Substitutions in a nanobody designed against RluA

The target was the bacterial dual-specificity RNA pseudouridine synthase RluA: MDDSWTYTPPVGLPTVLHHDRDMVVIDKPSGLLSVPGRAVKHKDSAESRLRAQLGTVYPAHRLDLDTSGVLVFATRRKAERELFRQFRERLVQKTYLAMVSGCMKHDTGLIDLPLRRLETTPRSVVCHANGRPARTRYRVRYRTPQRTCVELYPETGRSHQLRIHLLSLAHPILGDRFYAPARIVDAAPRLMLHAWKLTVQHPFSGQPLTLEAPPPFAIHPPEGPS

The starting nanobody, numbered sequentially along its chain, was: QVQLQESGGGLVQPGGSLRLSCAASGLDFSYSMVSWYRQAPGKERELVATTVFNSSATQYADSVKGRFTISRDNAKNTVSLQMNSLKPEDTAVYYCNLFDLGSERGEEYWGQGTQVTVSS

Modelled complex:
């Protein structure tokens, strides 16, 4: 992360969606780091706040700074290893919501474009030569002439994958300060990307567990004038 | 230093065609989102068409769908807008806009514009 930007995260402990002896799951707000950054000014994070309140926690995965929603931590090392295995082996089912610029044409689709992080910026690009495989399925929930609400089902977890994949369709996410031009950034008060639902196998019992963070923006077509 | 130069504007009769070109220098065009905008007198600038690096994806304003085609030639570092079946309401200054993902800060650049006039 470039140290020249200002980090002013929301205050307080993130909402806890689930807490047991093996794991804690939160609704991470937009603008809070998932884990501590490298700079001293970037040590405040969801991980560090949870650690201060609950003791030792281990991150199982990450969300981008400005992405909100379901974020999973283990509270025991054995649980950490099992959850990390599930993420690494792509056994975790993930559903995201995004609001993108413009009117997406197709109701569903697959974005299968390899991605690579750039060396000189904190951004990623599509790179067919030596990019890493990345796949995202999507389903449109509703559309207007100016914007589309879309469900996203990433099959891989590359850096900024959903943001780049939607950009590659010429539909950048509203509020995306890394991947959208100014008029699209200004169309929303935040990055309009949310980790809505996540299904894991419980690291101890093995039972399926679905976690849901309520969407911070509308996911249904607007009703007529009231 | 990045510079954009539009060309291909002019006067044409309704139903005619024009091909606009936007040439870029000073950057790796392969890492860009390139758009055409237009602005008629007394109106706000509006998006016309967009193309994104190394994908087949394009986006068009509803008013130009089926009539305009955006294309890019990365070897020549250019983007073109083929405008067919032109109507008087297409009269505007057309601007090339480039959003450069390959630069340190993701910078946006504008050309100076080229006039398109559709009139009998």

All structures and outcomes here were computed by a predictive model rather than measured, and real binding may differ.

The first candidate combined Y31->F in CDR1 with R105->P in CDR3, and gave a predicted loss. Y31 had hydrogen-bonded to target R116 and rested against target V125, while R105 had only grazed the surface. Phenylalanine lacks the bonding hydroxyl and proline restricts the backbone, but the variant could not be placed reliably, so the cause stayed open. The starting design remained the incumbent.

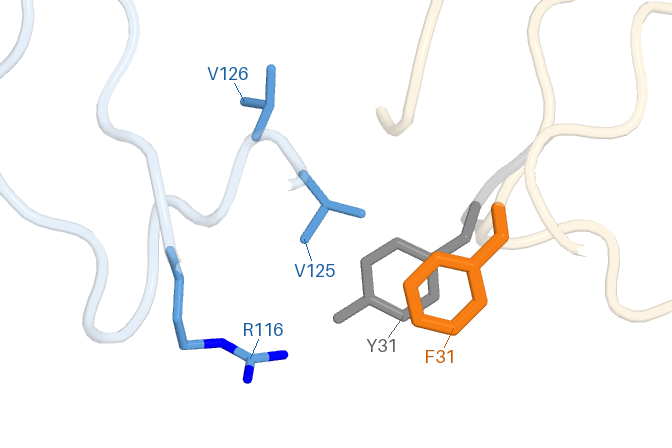
Y31->F near target R116, V125 and V126, with the old side chain gray, the new one orange and target residues blue. Dashes in these pictures mark polar contacts in a single prediction; the description keeps to bonds found in a majority of the models.

S55->T in CDR2 and G102->A in CDR3 were together predicted to boost binding. S55 had only brushed S168 in a target helix, whereas T55 sat against it and hydrogen-bonded to its backbone. A102 came within slight reach of target L118 and T121, and framework L47 met target R183. Threonine's branched side chain may have held its hydroxyl in a useful orientation, though neither substitution was tested alone. Both entered the incumbent.

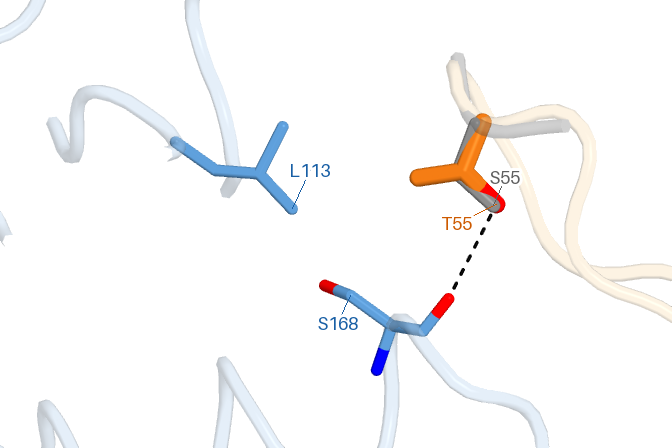
S55->T near target L113 and S168.

With G106->T in CDR3, the nanobody was predicted to bind more weakly. Threonine leaned on target R123, which glycine had hardly reached, and the backbone of binder L101 gained a hydrogen bond to that arginine. However, binder R105 lost its own backbone bond there, and binder L47 and E108 parted from target R183 and P181, respectively. The loop may have needed glycine's flexibility, and G106 stayed.

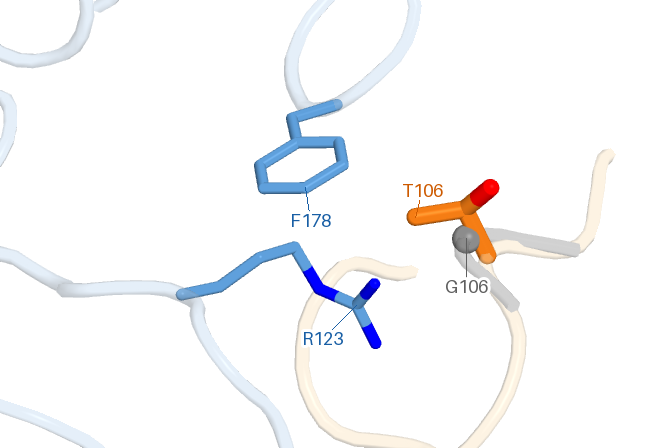
G106->T beside target R123 and F178.

Pairing F99->L with G106->D in CDR3 produced a large predicted loss. F99 had lain across Y179, A180 and P181 in a target loop. Leucine offers no comparable flat ring, and aspartate adds charge while removing glycine's freedom. No trustworthy complex emerged to separate these possibilities, and the pair was dropped.

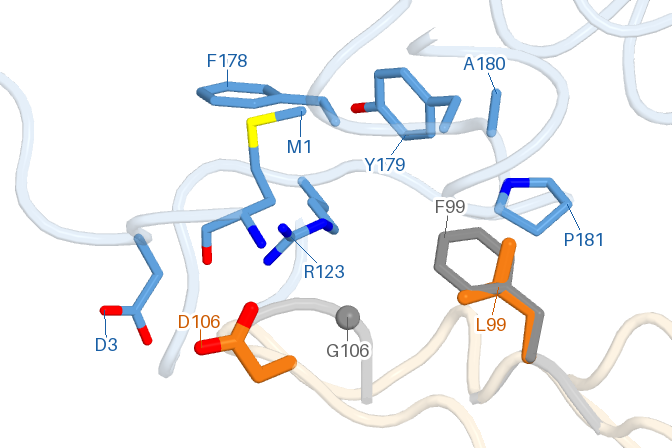
F99->L and G106->D laid onto the earlier design's pose, near target R123 and F178 to P181.

The candidate carrying N54->S in CDR2 and E104->P in CDR3 was predicted to bind more tightly, and became the incumbent. N54 had formed hydrogen bonds with target V126 and H128; the smaller serine simply nestled against V126, while binder T55 reached target L113. P104 kept the backbone hydrogen bond that glutamate had made to target R123. Proline may have steadied a suitable loop shape, but its share of the gain was not isolated.

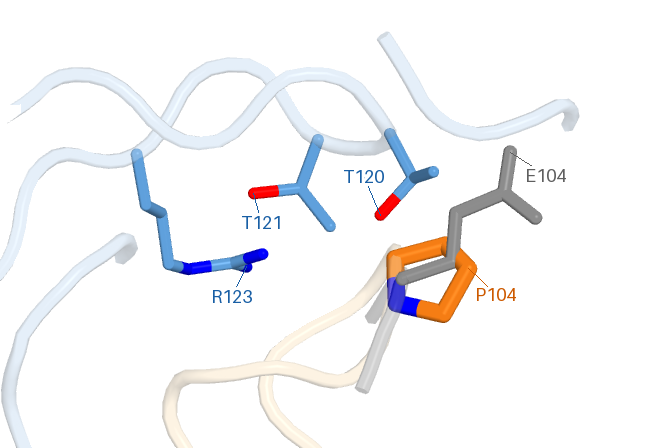
E104->P near target T120, T121 and R123.

T55->S with A102->L left predicted binding essentially unchanged. Serine gave up threonine's hold on target L113 and S168, including the hydrogen bond. Meanwhile L102 made hydrophobic contact with target L118, and binder F53 settled against target L167 and S168. These changes may have cancelled out, and the incumbent was kept.

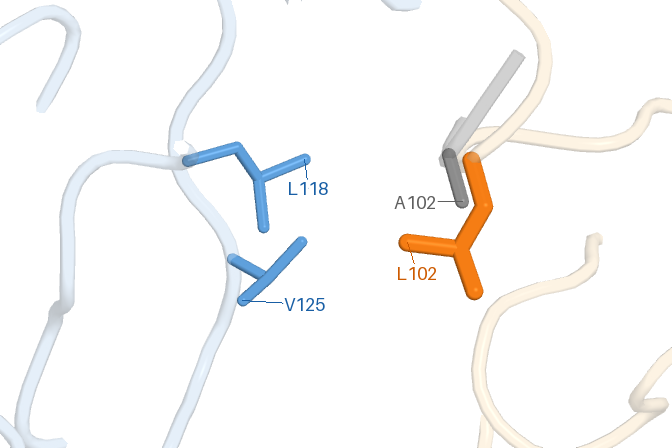
A102->L near target L118 and V125.

S56->G, alone in CDR2, brought a predicted gain and was carried forward. Neither serine nor glycine touched the target consistently, so the contacts did not explain the result. Glycine may have allowed the loop to turn more easily.

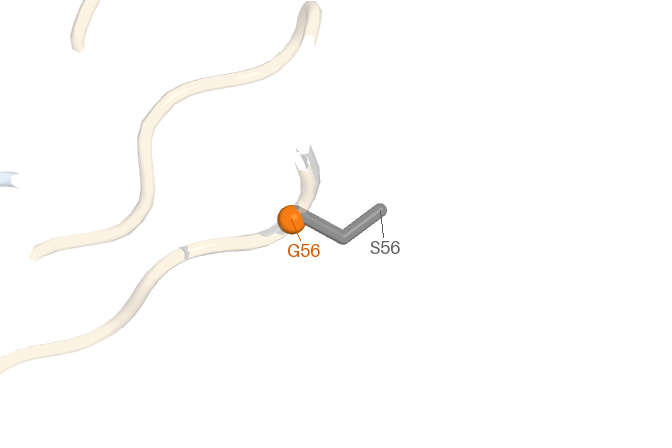
S56->G, with no target residue close enough to be drawn.

The CDR3 substitutions L101->M and S103->L were predicted to diminish binding. L101 had fitted among target R123, V125, L167 and Y179, but methionine retained only L167. Position 103 kept its backbone hydrogen bond to target R123. This suggested that branched leucine filled the largely hydrophobic site better than flexible methionine, although L103 could also have contributed. Neither was kept.

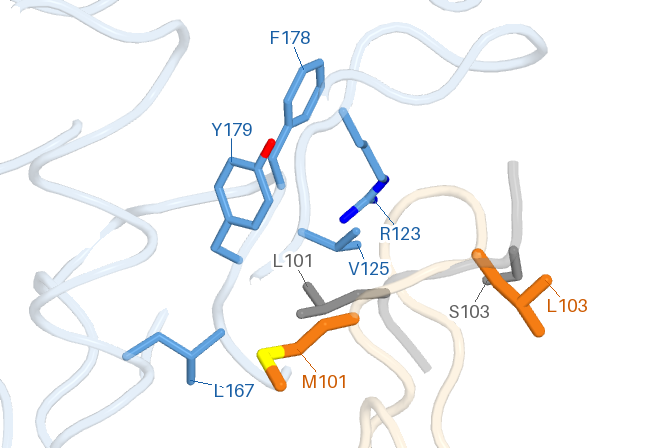
L101->M and S103->L among target R123, V125, L167 and Y179.

Introducing Y31->D in CDR1 and E108->D in CDR3 led to a predicted loss. D31 abandoned tyrosine's contacts with target R116 and V125, so a charge complementary to the arginine apparently could not replace the ring's reach. D108 still met target P181 but lacked the longer glutamate's hydrogen bond to the backbone of target A182. Framework R45 gained a backbone bond to target R183, while binder Y37 and P104 lost their bonds to target R183 and R123, respectively. The incumbent stood.

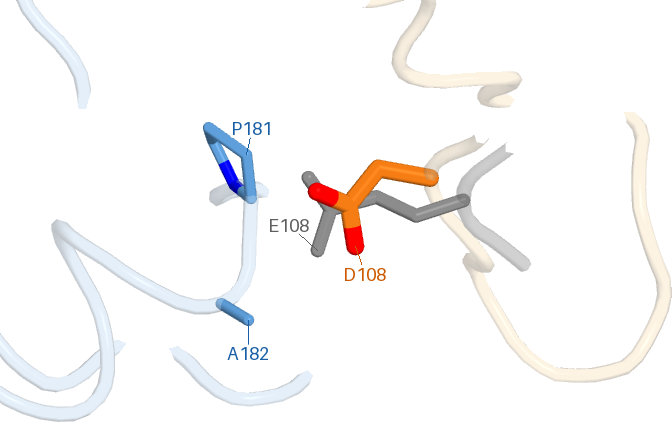
E108->D beside target P181 and A182.

On its own, F99->Y gave a candidate predicted to bind more weakly. Tyrosine preserved the ring's contacts with target Y179, A180 and P181 and added hydrogen bonds to the backbone of target F178 and A180, but binder Q59 came away from target A170. The cost of burying a hydroxyl, or a small shift to accommodate it, may have outweighed the new bonds. F99 was retained.

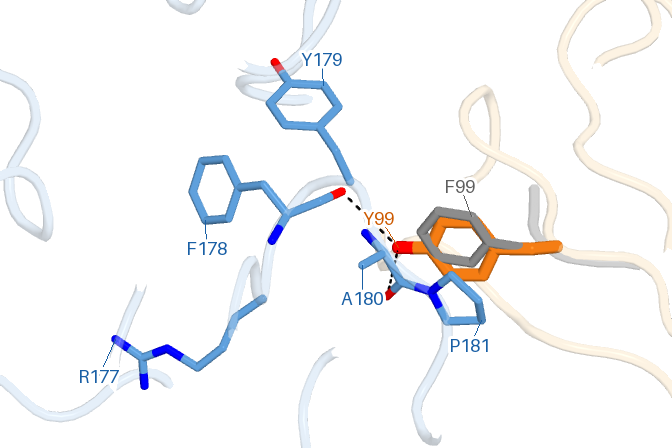
F99->Y against target residues R177 to P181.

A predicted loss followed S103->W and P104->K in CDR3. Both original residues had hydrogen-bonded through their backbones to target R123, whereas tryptophan merely skimmed target T121, and lysine skimmed T121 and R123. Added bulk, lost rigidity or a positive charge near the arginine could each have displaced this segment. The candidate was set aside.

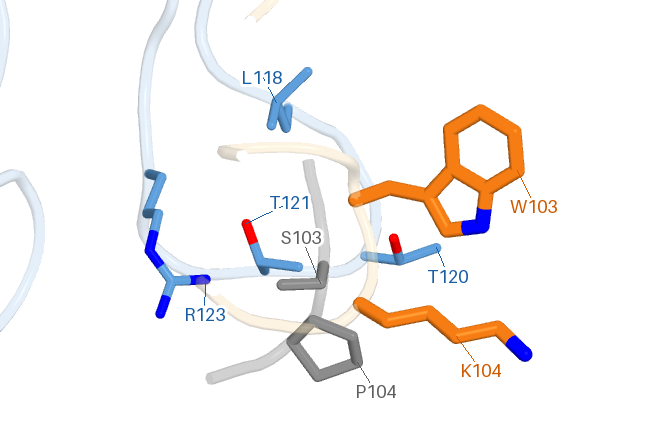
S103->W and P104->K near target L118, T120, T121 and R123.

In CDR1, Y31->L and M33->K were predicted to diminish binding sharply, and were discarded. M33 had occupied a nonpolar patch formed by target L167, A170, P172 and P181, where a charged lysine would probably be costly to bury. Leucine also could not reproduce Y31's hydrogen bond to target R116. These remained inferences, because the variant's position on the target was uncertain.

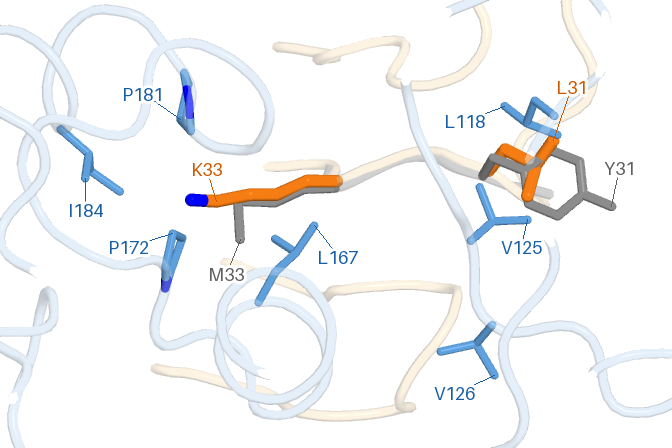
Y31->L and M33->K laid onto the earlier design's pose, near target V125, L167, P172 and P181.

F99->W together with R105->P resulted in a large predicted loss. Tryptophan covered the same target residues as phenylalanine. P105 lay against target R123 but surrendered arginine's salt bridge with target D2, and neighbouring P104 lost its backbone bond to R123. Consecutive prolines may have distorted CDR3, or the larger ring may have fitted poorly. The incumbent was unchanged.

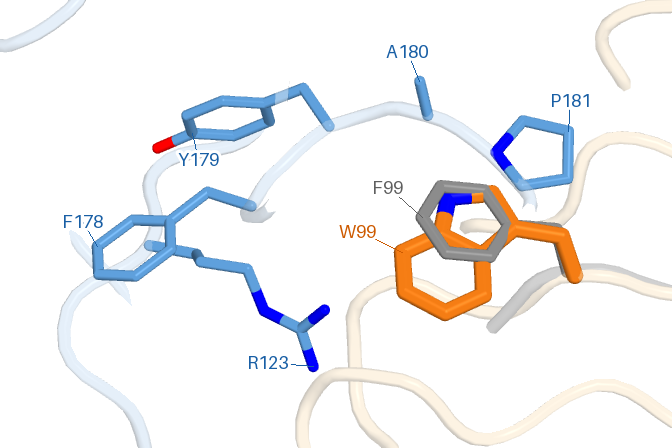
F99->W near target R123 and F178 to P181.

The candidate with V52->G in CDR2 and L101->F in CDR3 was predicted to bind far more weakly. F101 kept target V125, L167 and Y179, reached target I164 and made a backbone hydrogen bond to target R123. Glycine, however, gave up most of valine's contact with target A170. Binder F53 moved against target L167 and S168 as T55 lost its hold on S168, and binder E108 lost its bond to target A182. Removing bulk in one loop while adding it in another may have shifted the whole interface, and neither change was adopted.

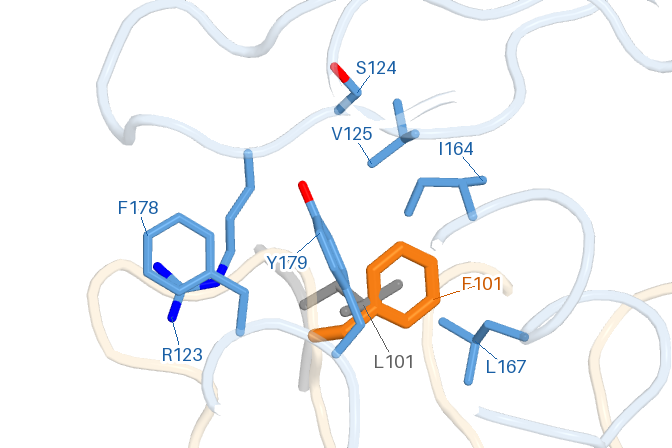
L101->F among target R123, V125, I164, L167 and Y179.

Combining S54->E and E108->G was predicted to diminish binding greatly. E54 made firmer contact with target V126, but G108 no longer engaged target P181 or A182. CDR3 appeared to rearrange: P104 leaned on target R123 and G106 formed a backbone bond with target A182, while L101 left target Y179 and S103 lost its bond to R123. Binder Q59 also separated from target A170. Glutamate at 108 may have anchored the loop, though its effect was not isolated. The incumbent remained.

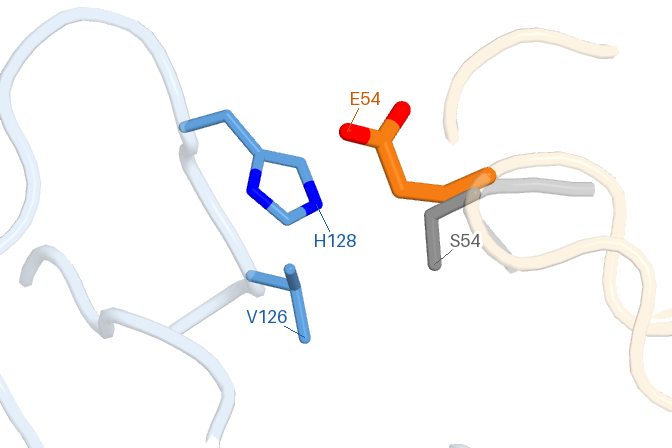
S54->E beside target V126 and H128.

For Y31->F with L101->W, the outcome was a predicted loss. F31 stayed against target V125 without the hydrogen bond to target R116. W101 contacted target L167 and Y179 but no longer R123 or V125. Binder M33, Q59 and S103 also lost their respective links to target L167, A170 and R123, as might happen if tryptophan were too bulky for the site. The pair was not kept.

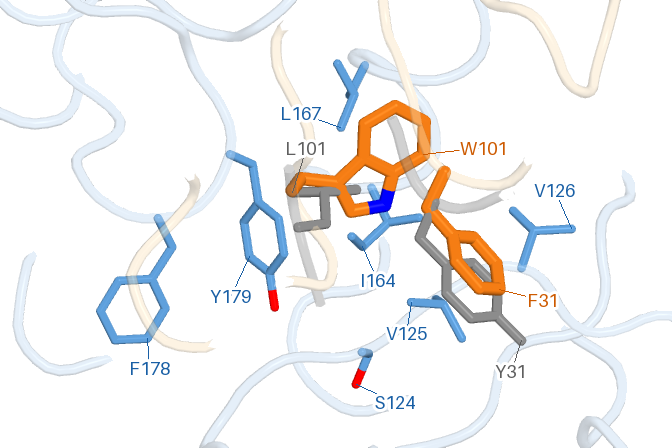
Y31->F and L101->W near target V125, I164, L167 and Y179.

Y31->M and E108->V yielded a candidate predicted to bind much more weakly. Neither nonpolar side chain could supply the hydrogen bonds that Y31 and E108 had made to target R116 and A182. That was a plausible cause, but there was no dependable binding geometry to inspect, and the incumbent stayed.

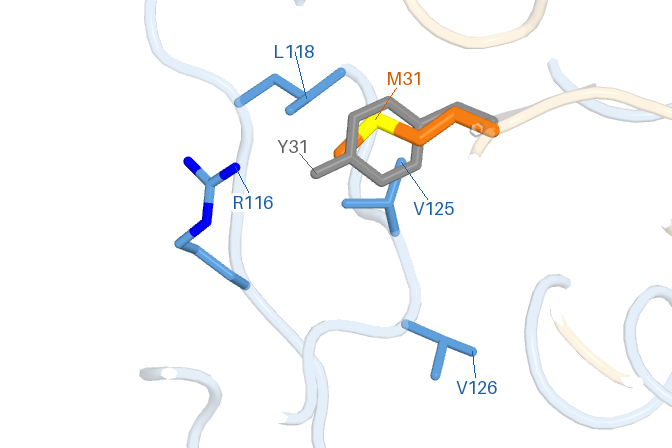
Y31->M near target R116, L118, V125 and V126.

The best design overall carried N54->S, S55->T, S56->G, G102->A and E104->P. It had a confidently modelled interface and was predicted to bind far more tightly than the start. Its sequence was: QVQLQESGGGLVQPGGSLRLSCAASGLDFSYSMVSWYRQAPGKERELVATTVFSTGATQYADSVKGRFTISRDNAKNTVSLQMNSLKPEDTAVYYCNLFDLASPRGEEYWGQGTQVTVSS

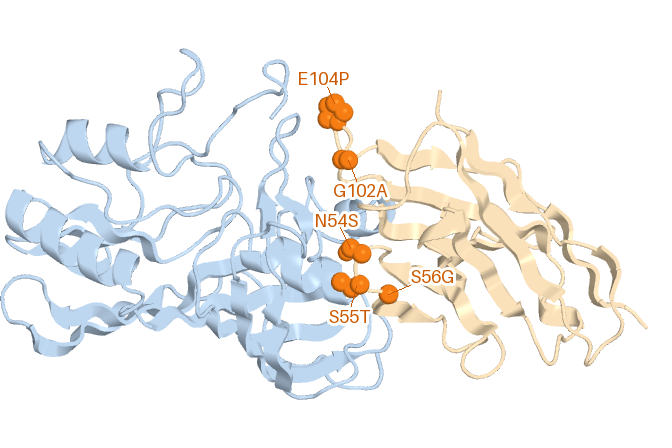
The whole final complex, with the target pale blue, the binder pale orange and side chains that differ from the start as orange spheres.

The predictions favored a binder with closely fitted hydrophobic side chains at its centre: M33 on the target patch around L167 and P172, V52 on target A170, F99 across target Y179 to P181, and L101 among target R123, V125, L167 and Y179. Binder A57 and Q59 extended this coverage over target L169 to H171. Around the centre, they favored polar groups with the reach to meet their target partners: Y31 with R116, Y37 with R183, T55 with the S168 backbone, R105 with D2, and E108 with the A182 backbone. Loop shape also seemed to matter, with glycine preferred at 56 and 106, and S103 and P104 presenting their backbones to target R123.

The predictions disfavored candidates that replaced Y31, put a charge at 33, shrank V52, resized the side chains at 99 or 101, or shortened E108, although most of that evidence came from paired substitutions. New contacts alone did not ensure a predicted gain, as F99->Y and G106->T each added some while established ones were lost.